# Reading mutations in a nanobody against a RelE/ParE family toxin

The target, a type II toxin-antitoxin system RelE/ParE family toxin from Gammaproteobacteria: MKKFAFVNDAAEREYRALPADIQDEFGKDLRLIQYGQEPKLPIDFLDGIGIGVIELKINGSPAYRCVYVAKYLDTVVVLHSFKKTTNGVDRKAKGVAEQRLKVLMADVRESERCKKR

The starting nanobody, 120 residues long: QLQLVESGGGLVQPGGSLRLSCEASGFTISTEIMGWYRQAPGKQRELVAYILNNFFIEYADSVKGRFTISRDNAKNTVYLQMNSLRPEDTAIYYCAKTDSVLYPDDDYYWGKGTPVTVSS

Predicted structure:
């Protein structure tokens, strides 16, 4: 089973500010992903941000999104969670997730250099 | 048989410092999420800090800049350096191992705790 964490405290605060039922729905899928299973919610692949970056979707009025990556540190890492406020691609949310992924990747590279060399 | 043994708690004046230690046995901490949590009387247990590796660290907002989590893999030990202590830091401090930070009661293995009291 993979571990589960938030990329930083801001990502955790965003997730915990979601309505409780939304947190539960995303949490069920994040748990499936920890066990190596496919999520049941609709998804988008956000390849423009990075390979393996996936967006979980809860559609409705309002709609919600949870962006994660599961290929580093044997861990499912939530990068960004948000209430959707636009009728399309949310450029601001993509930017947040991309910046946090860059920081995660830098940390992973440094960790591998220190432990394996 | 997993064990987490906390030490280093005690009574300290406001503005003082303490260093908590958590020695793990029965597993290796280097690949685990390890954390410090605290519980004041009548309150829910809350995150203080956790560490996945030397670079993947989270702190509660109330302790940022004052507390530092670290680990020594050779001693299989996690530390919490607590500086600039305040009366509201008074609690029992627990070391924990977890597979997920999302559901702390479901996936956590807890130590017995070490009490910290901050008062004049």
């Amino acid at each position: 089973m993979k571990k589960f964490a938030f990329v930083n405290d801001a990502a955790e605060r965003e997730y915990r500010a979601l309505p409780a039922d939304i947190q539960d729905e995303f949490g069920k899928d994040l748990r499936l992903i920890q066990y190596g299973q496919e999520p049941k919610l609709p998804i988008d692949f956000l390849d423009g941000i990075g390979i393996g970056v996936i967006e979980l979707k809860i559609n409705g009025s309002p709609a919600y999104r949870c962006v994660y990556v599961a290929k580093y540190l044997d861990t499912v890492v939530v990068l960004h969670s948000f209430k959707k406020t636009t009728n399309g691609v949310d450029r601001k949310a993509k930017g947040v997730a991309e910046q946090r992924l860059k920081v995660l990747m830098a940390d992973v590279r440094e960790s591998e250099r220190c432990k394996k060399r | 048989q997993l064990q987490l043994v906390e030490s280093g708690g005690g009574l300290v004046q406001p503005g003082g410092s303490l260093r908590l230690s958590c020695e793990a046995s029965g597993f290796t901490i280097s690949t685990e999420i390890m954390g410090w949590y605290r519980q004041a009387p009548g309150k829910q247990r809350e995150l203080v800090a956790y560490i996945l590796n030397n670079f993947f660290i989270e702190y509660a907002d109330s302790v940022k800049g004052r507390f530092t989590i670290s680990r020594d893999n050779a001693k299989n030990t996690v530390y919490l350096q607590m500086n600039s202590l305040r009366p509201e830091d008074t609690a029992i401090y627990y070391c924990a191992k977890t597979d997920s930070v999302l559901y702390p009661d479901d996936d956590y293995y807890w130590g017995k705790g070490t009490p910290v009291t901050v008062s004049s």

The site on the toxin centres on the strand from Lys3 to Phe6, along with Leu73, Thr75 and Val77. Helices supply further residues, including Asp9, Glu12, Tyr15, Arg31 and several between Leu104 and Ser111. The nanobody meets this surface mainly through two binding loops, CDR2 and CDR3.

Residues are numbered sequentially along each chain, without an antibody numbering scheme. All structures and binding effects here are computed, and experiments would be needed to confirm them.

## Round 1: Phe56→Leu/Asp99→Gly

What happens with Phe56→Leu in CDR2 and Asp99→Gly in CDR3? The pair is predicted to diminish binding and is dropped. Phe56 lies against the target's Ala5, Phe6, Val7, Leu73 and Val77, while Asp99 hydrogen-bonds to target Phe4, backbone to backbone. The variant cannot be placed reliably. Leucine may fit the patch less well, or glycine may loosen the loop.

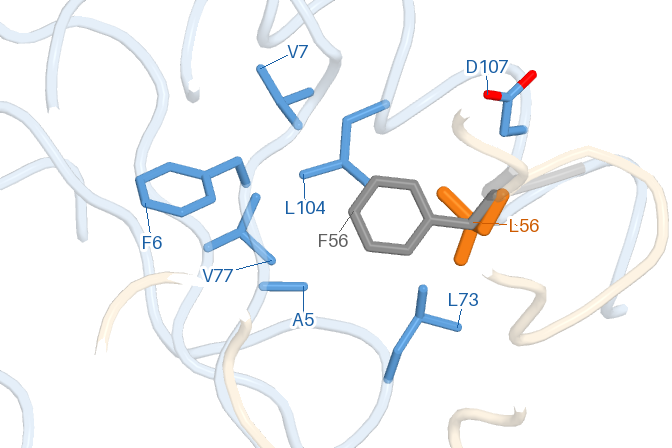
Phe56→Leu is overlaid on the earlier pose near target Phe6, Leu73 and Val77, with the old side chain gray, the new one orange and target residues blue. Throughout, dashed lines are the polar contacts of just the one model drawn; only those that persist from model to model count as bonds in the text.

## Round 2: Tyr50→Val

How does Tyr50→Val in CDR2 fare? Predicted binding diminishes, so tyrosine stays. Tyr50 hydrogen-bonds to the backbone of target Phe6, and valine has neither the reach nor a hydroxyl to do the same. That is a plausible cause, though the variant's position on the toxin is uncertain.

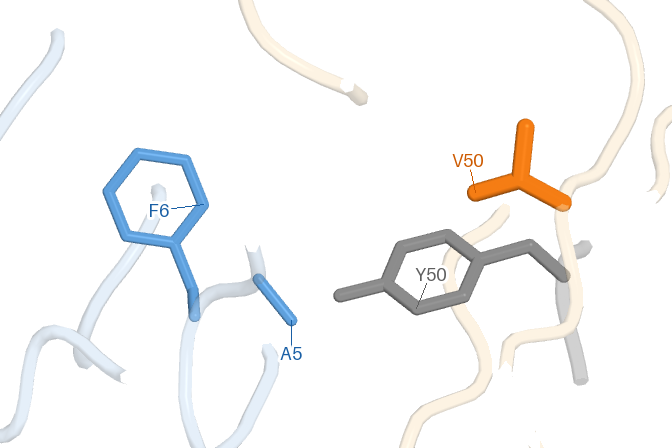
Tyr50→Val is shown beside target Ala5 and Phe6.

## Round 3: Phe55→Leu/Phe56→Val

What follows when Phe55→Leu/Phe56→Val replaces two adjacent CDR2 rings? This is predicted to diminish binding, and the starting design stands. Phe55 rests on the target's Asp107, Glu110 and Ser111, while Phe56 covers the hydrophobic patch. No dependable complex emerges for the variant. Both replacements are nonpolar, so size or shape may be responsible, at either position.

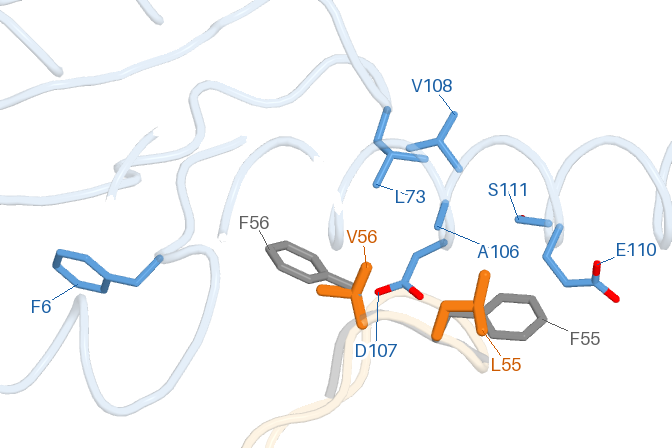
Phe55→Leu/Phe56→Val is laid onto the earlier pose near target Phe6, Leu73, Asp107 and Ser111.

## Round 4: Phe55→Lys

What does Phe55→Lys do alone? Binding is expected to diminish, and the mutation is discarded. Lysine might seem a natural partner for the target's Asp107 and Glu110, but the modelling finds no convincing arrangement. The ring probably offers nonpolar packing that a flexible, charged side chain cannot replace.

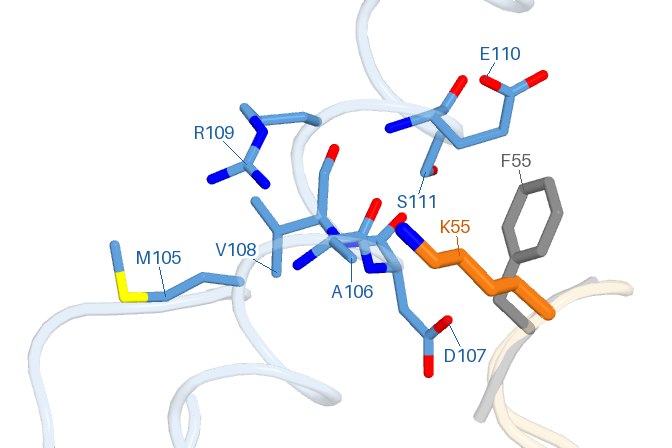
Phe55→Lys is superimposed on the earlier pose beside target Asp107, Glu110 and Ser111.

## Round 5: Phe55→Ser/Phe56→Ile

Which way does Phe55→Ser/Phe56→Ile move the design? It diminishes predicted binding and is set aside. Serine is small and polar, so it may forfeit the packing of Phe55 against target Asp107 and Ser111. The new contacts cannot be trusted, however, and the pair gives no separate verdict on isoleucine.

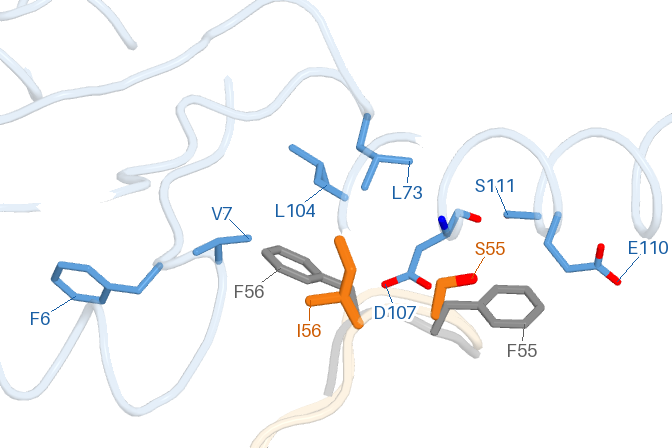
Phe55→Ser/Phe56→Ile is placed on the earlier pose among target Val7, Leu73, Asp107 and Ser111.

## Round 6: Leu52→Asn

What is the effect of Leu52→Asn in CDR2? It is predicted to diminish binding, leaving the start as the best design so far. Leu52 sits against target Lys3 and Leu73. Asparagine is similar in size but polar, which suggests that nonpolar contact matters here, although the variant has no well-defined binding geometry.

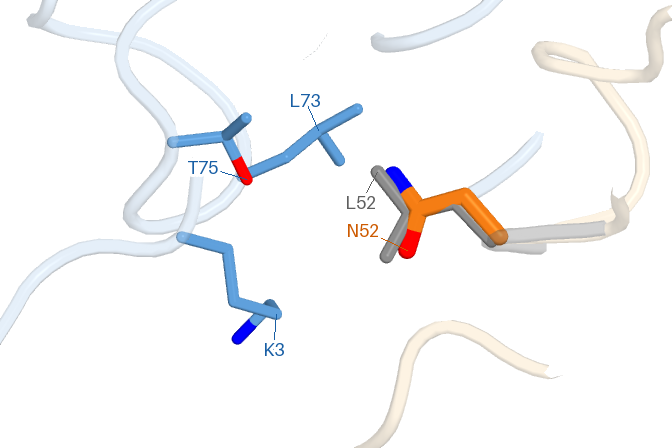
Leu52→Asn is overlaid on the earlier pose with target Lys3, Leu73 and Thr75.

## Round 7: Glu58→Lys

What comes of reversing a CDR2 charge with Glu58→Lys? The mutation is predicted to boost binding greatly and is carried forward. Glu58 touches target Asp9 and lies near target Glu12, crowding negative charges together. Lys58 forms salt bridges with both and also leans on Glu12. The gain most likely comes from turning repulsion into attraction.

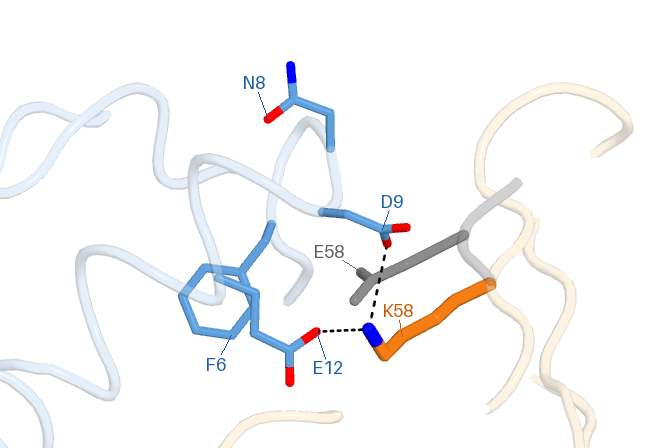
Glu58→Lys is shown with target Asp9 and Glu12.

## Round 8: Phe56→Asn/Ser100→Asp

How does the Lys58 design respond to Phe56→Asn/Ser100→Asp? Modelled binding diminishes sharply, and neither mutation is kept. In this design Phe56 contacts the target's Val7, Leu73, Val77 and Leu104, while Ser100 in CDR3 only grazes its Phe4, Arg31 and Gln34. The variant's placement is unresolved. A polar amide seems ill suited to the hydrophobic patch, but the aspartate may contribute too.

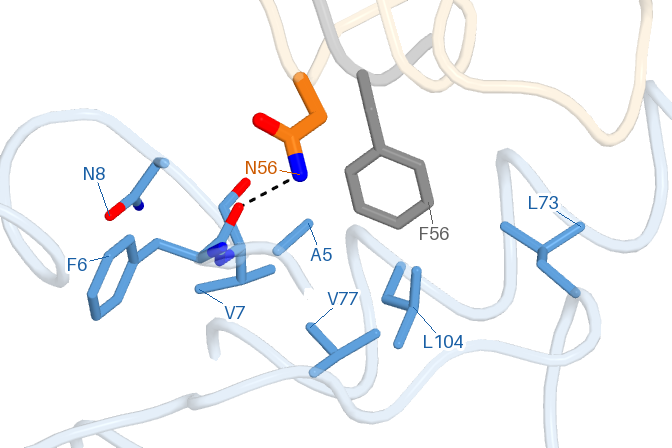
Phe56→Asn appears among target Val7, Leu73, Val77 and Leu104.

## Round 9: Val101→Trp/Tyr103→Ala

What if Val101→Trp/Tyr103→Ala redistributes bulk within CDR3? It is predicted to diminish binding greatly and is dropped. Val101 nestles against target Phe4 and Phe6, and its backbone hydrogen-bonds to target Arg16. Tyr103 touches target Gly27 and bonds to the backbone of target Gln23. Tryptophan may crowd the strand, but without a reliable structure the two effects remain entangled.

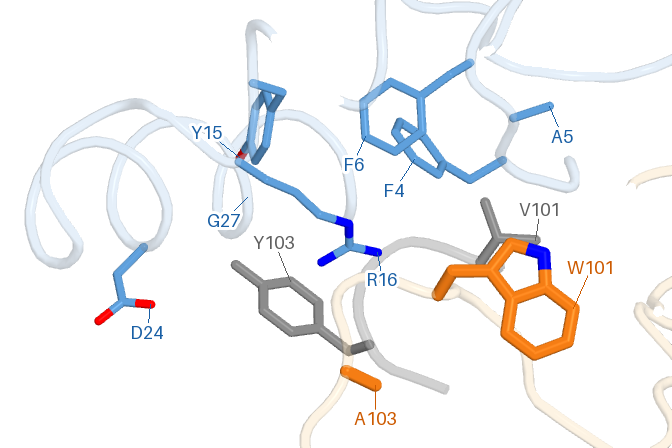
Val101→Trp/Tyr103→Ala is shown with target Phe4, Phe6, Arg16 and Gly27.

## Round 10: Leu102→Val/Asp107→Tyr

Where does Leu102→Val/Asp107→Tyr in CDR3 lead? Computed binding is much diminished, so both original residues remain. Leu102 meets the target's aromatic Phe4, Phe6 and Tyr15, and the nanobody's Asp107 forms a salt bridge with target Arg31. The variant finds no settled position. Valine may fall short of the rings, and tyrosine lacks the charge for the bridge.

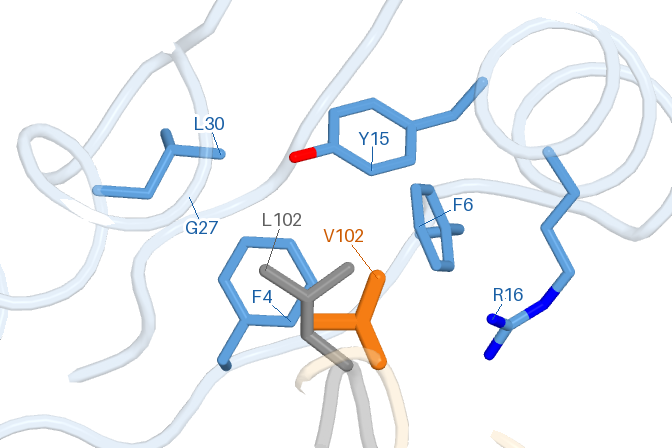
Leu102→Val is drawn beside target Phe4, Phe6 and Tyr15.

## Round 11: Tyr50→Pro/Leu102→Ile

What results from Tyr50→Pro/Leu102→Ile? The pair is expected to diminish binding steeply and is discarded. Tyr50 now only brushes target Glu12, whereas Leu102 still meets the three aromatic rings. Proline could distort the nanobody's backbone, or isoleucine's branching could spoil the fit. The modelled complex is too uncertain to distinguish these possibilities.

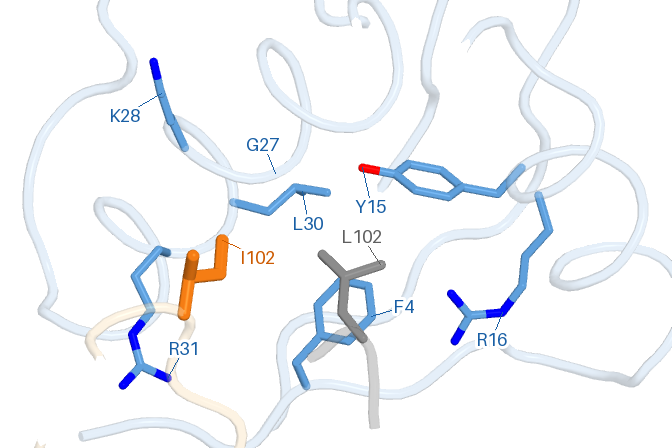
Leu102→Ile is laid onto the earlier pose near target Phe4, Tyr15 and Leu30.

## Round 12: Thr31→Asp/Phe56→Ile

How do Thr31→Asp in CDR1 and Phe56→Ile in CDR2 fare together? They are predicted to boost binding, and both join Lys58 in the best design so far. Thr31 scarcely reaches target Lys3, whereas Asp31 hydrogen-bonds to it through the backbone. Ile56 makes only light contact with the hydrophobic patch that Phe56 covered.

Elsewhere, Tyr50 and Asn53 gain hydrogen bonds to target Glu12 and Ser111, respectively, and Leu52 gains contact with target Thr75. The nanobody's Glu32 and Asp99 lose their salt bridges to target Lys3. The benefit may reflect this wider adjustment, and neither mutation can be credited alone.

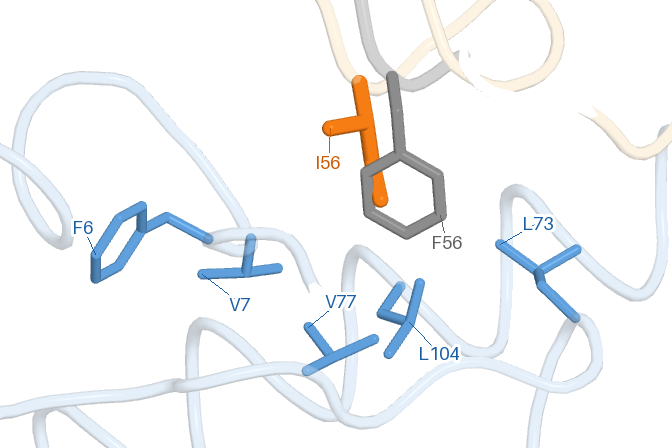
Phe56→Ile is shown among target Phe6, Val7, Leu73, Val77 and Leu104.

## Round 13: Leu52→Tyr/Asp99→Trp

What happens when Leu52→Tyr/Asp99→Trp adds two aromatic side chains? Predicted binding diminishes greatly, and the pair is rejected. Leu52 touches target Leu73 and Thr75. Tyr52 lies against target Lys3 and Thr75, hydrogen-bonding to Thr75 and the Leu73 backbone. Trp99 retains the contacts of Asp99 with target Met1, Phe4 and Gln34. These contacts do not explain the loss.

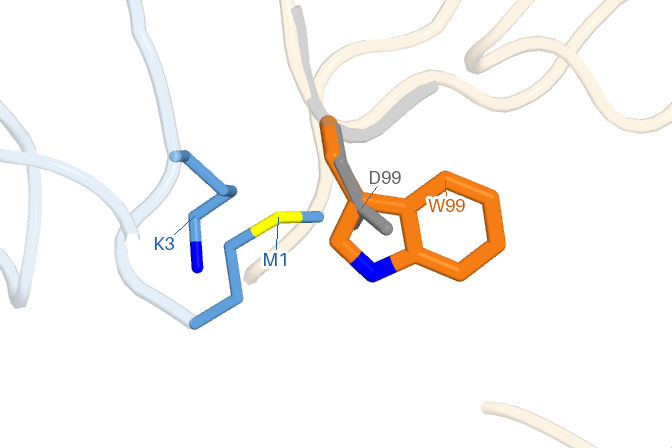
Asp99→Trp appears next to target Met1 and Lys3.

## Round 14: Asp99→Leu/Ser100→Ile

What does Asp99→Leu/Ser100→Ile do in CDR3? It is predicted to diminish binding severely and is not kept. Asp99 touches target Met1 and bonds through its backbone to target Phe4 and Gln34, while Ser100 makes only glancing contacts. No trustworthy complex is obtained. One or both polar residues may help the loop hold its shape against the strand.

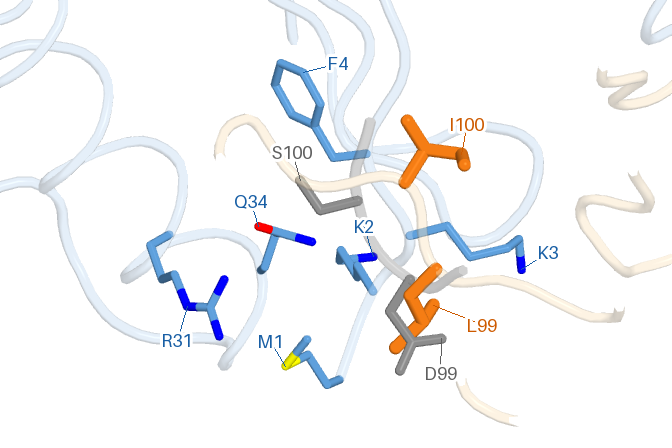
Asp99→Leu/Ser100→Ile is drawn with target Met1, Phe4, Arg31 and Gln34.

## Round 15: Phe55→Ile/Tyr103→Gln

Which way does Phe55→Ile/Tyr103→Gln shift the design? It boosts predicted binding, and both mutations are carried forward. Ile55 keeps the ring's contacts with the target's Leu73, Asp107 and Val108 and adds Ser111. Gln103 has no lasting contact, giving up tyrosine's hydrogen bond to the backbone of target Gly27.

Leu52 also gains contact with target Lys3, and Ile56 with target Val77, while Tyr50 and Asn53 lose their recently acquired hydrogen bonds. Closer CDR2 packing may outweigh these losses, though the contribution of each mutation is unknown.

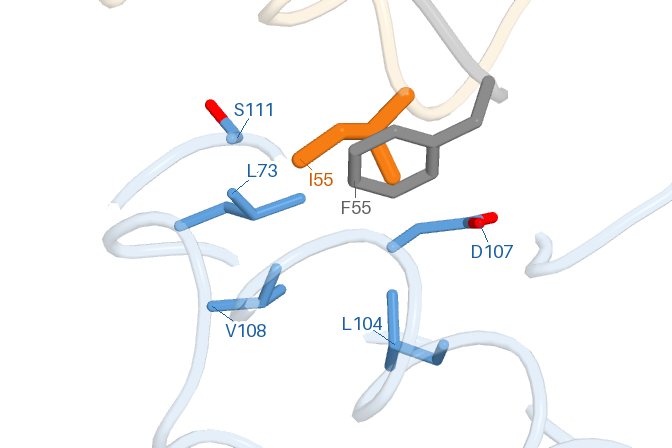
Phe55→Ile is shown against target Leu73, Asp107, Val108 and Ser111.

## Round 16: Ile55→Arg/Ser100→His

What follows from Ile55→Arg/Ser100→His? Binding is predicted to diminish sharply, so the pair is dropped. Arginine replaces a compact side chain resting on target Leu73 and Val108, and histidine adds bulk where serine hardly meets the toxin. The variant cannot be positioned with confidence. As with lysine earlier, positive charge at position 55 may be a poor exchange for packing, although histidine could share the blame.

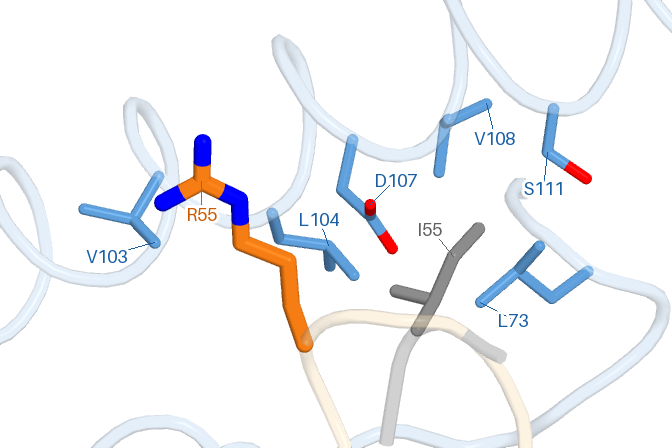
Ile55→Arg is overlaid on the earlier pose near target Leu73, Asp107, Val108 and Ser111.

## The resulting design

The best design overall comes from round 15: QLQLVESGGGLVQPGGSLRLSCEASGFTISDEIMGWYRQAPGKQRELVAYILNNIIIKYADSVKGRFTISRDNAKNTVYLQMNSLRPEDTAIYYCAKTDSVLQPDDDYYWGKGTPVTVSS

It carries Thr31→Asp/Phe55→Ile/Phe56→Ile/Glu58→Lys/Tyr103→Gln. Together these are predicted to boost binding greatly over the start, and the interface is modelled with confidence.

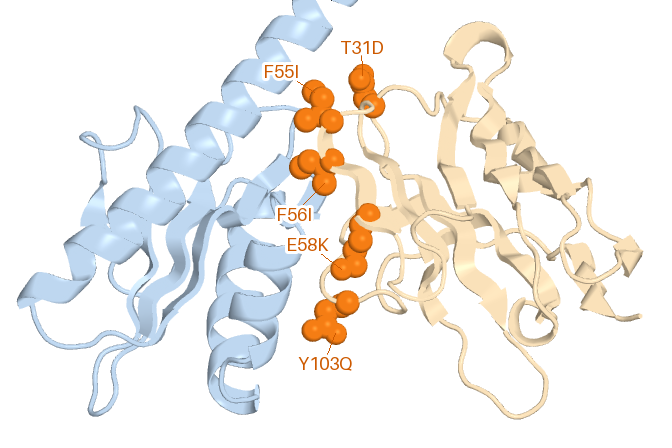
The whole final complex has the target in pale blue and the nanobody in pale orange, with side chains that differ from the start as orange spheres.

## What this target wants from a binder

Most clearly, the predictions favor positive charge facing target Asp9 and Glu12. The nanobody's Lys58 pairs with both, and its framework Lys64 also pairs with Asp9.

In CDR2, they favor nonpolar side chains at positions 52, 55 and 56, covering the surface around target Leu73, Val77 and Val108. Rings are not essential, since isoleucine serves at both 55 and 56, but context matters: Ile56 appears in both a losing and a winning pair.

In CDR3, the favored design pairs the backbones of Asp99 and Val101 with target Phe4, sets Val101 and Leu102 against the target's aromatic rings, and keeps its own Asp107 opposite target Arg31.

Single mutations argue against glutamate at 58, valine at 50, asparagine at 52 and lysine at 55. Paired mutations suggest, less firmly, avoiding polar residues at 55 and 56, added bulk at 100 and 101, and replacement of Asp99 or Leu102.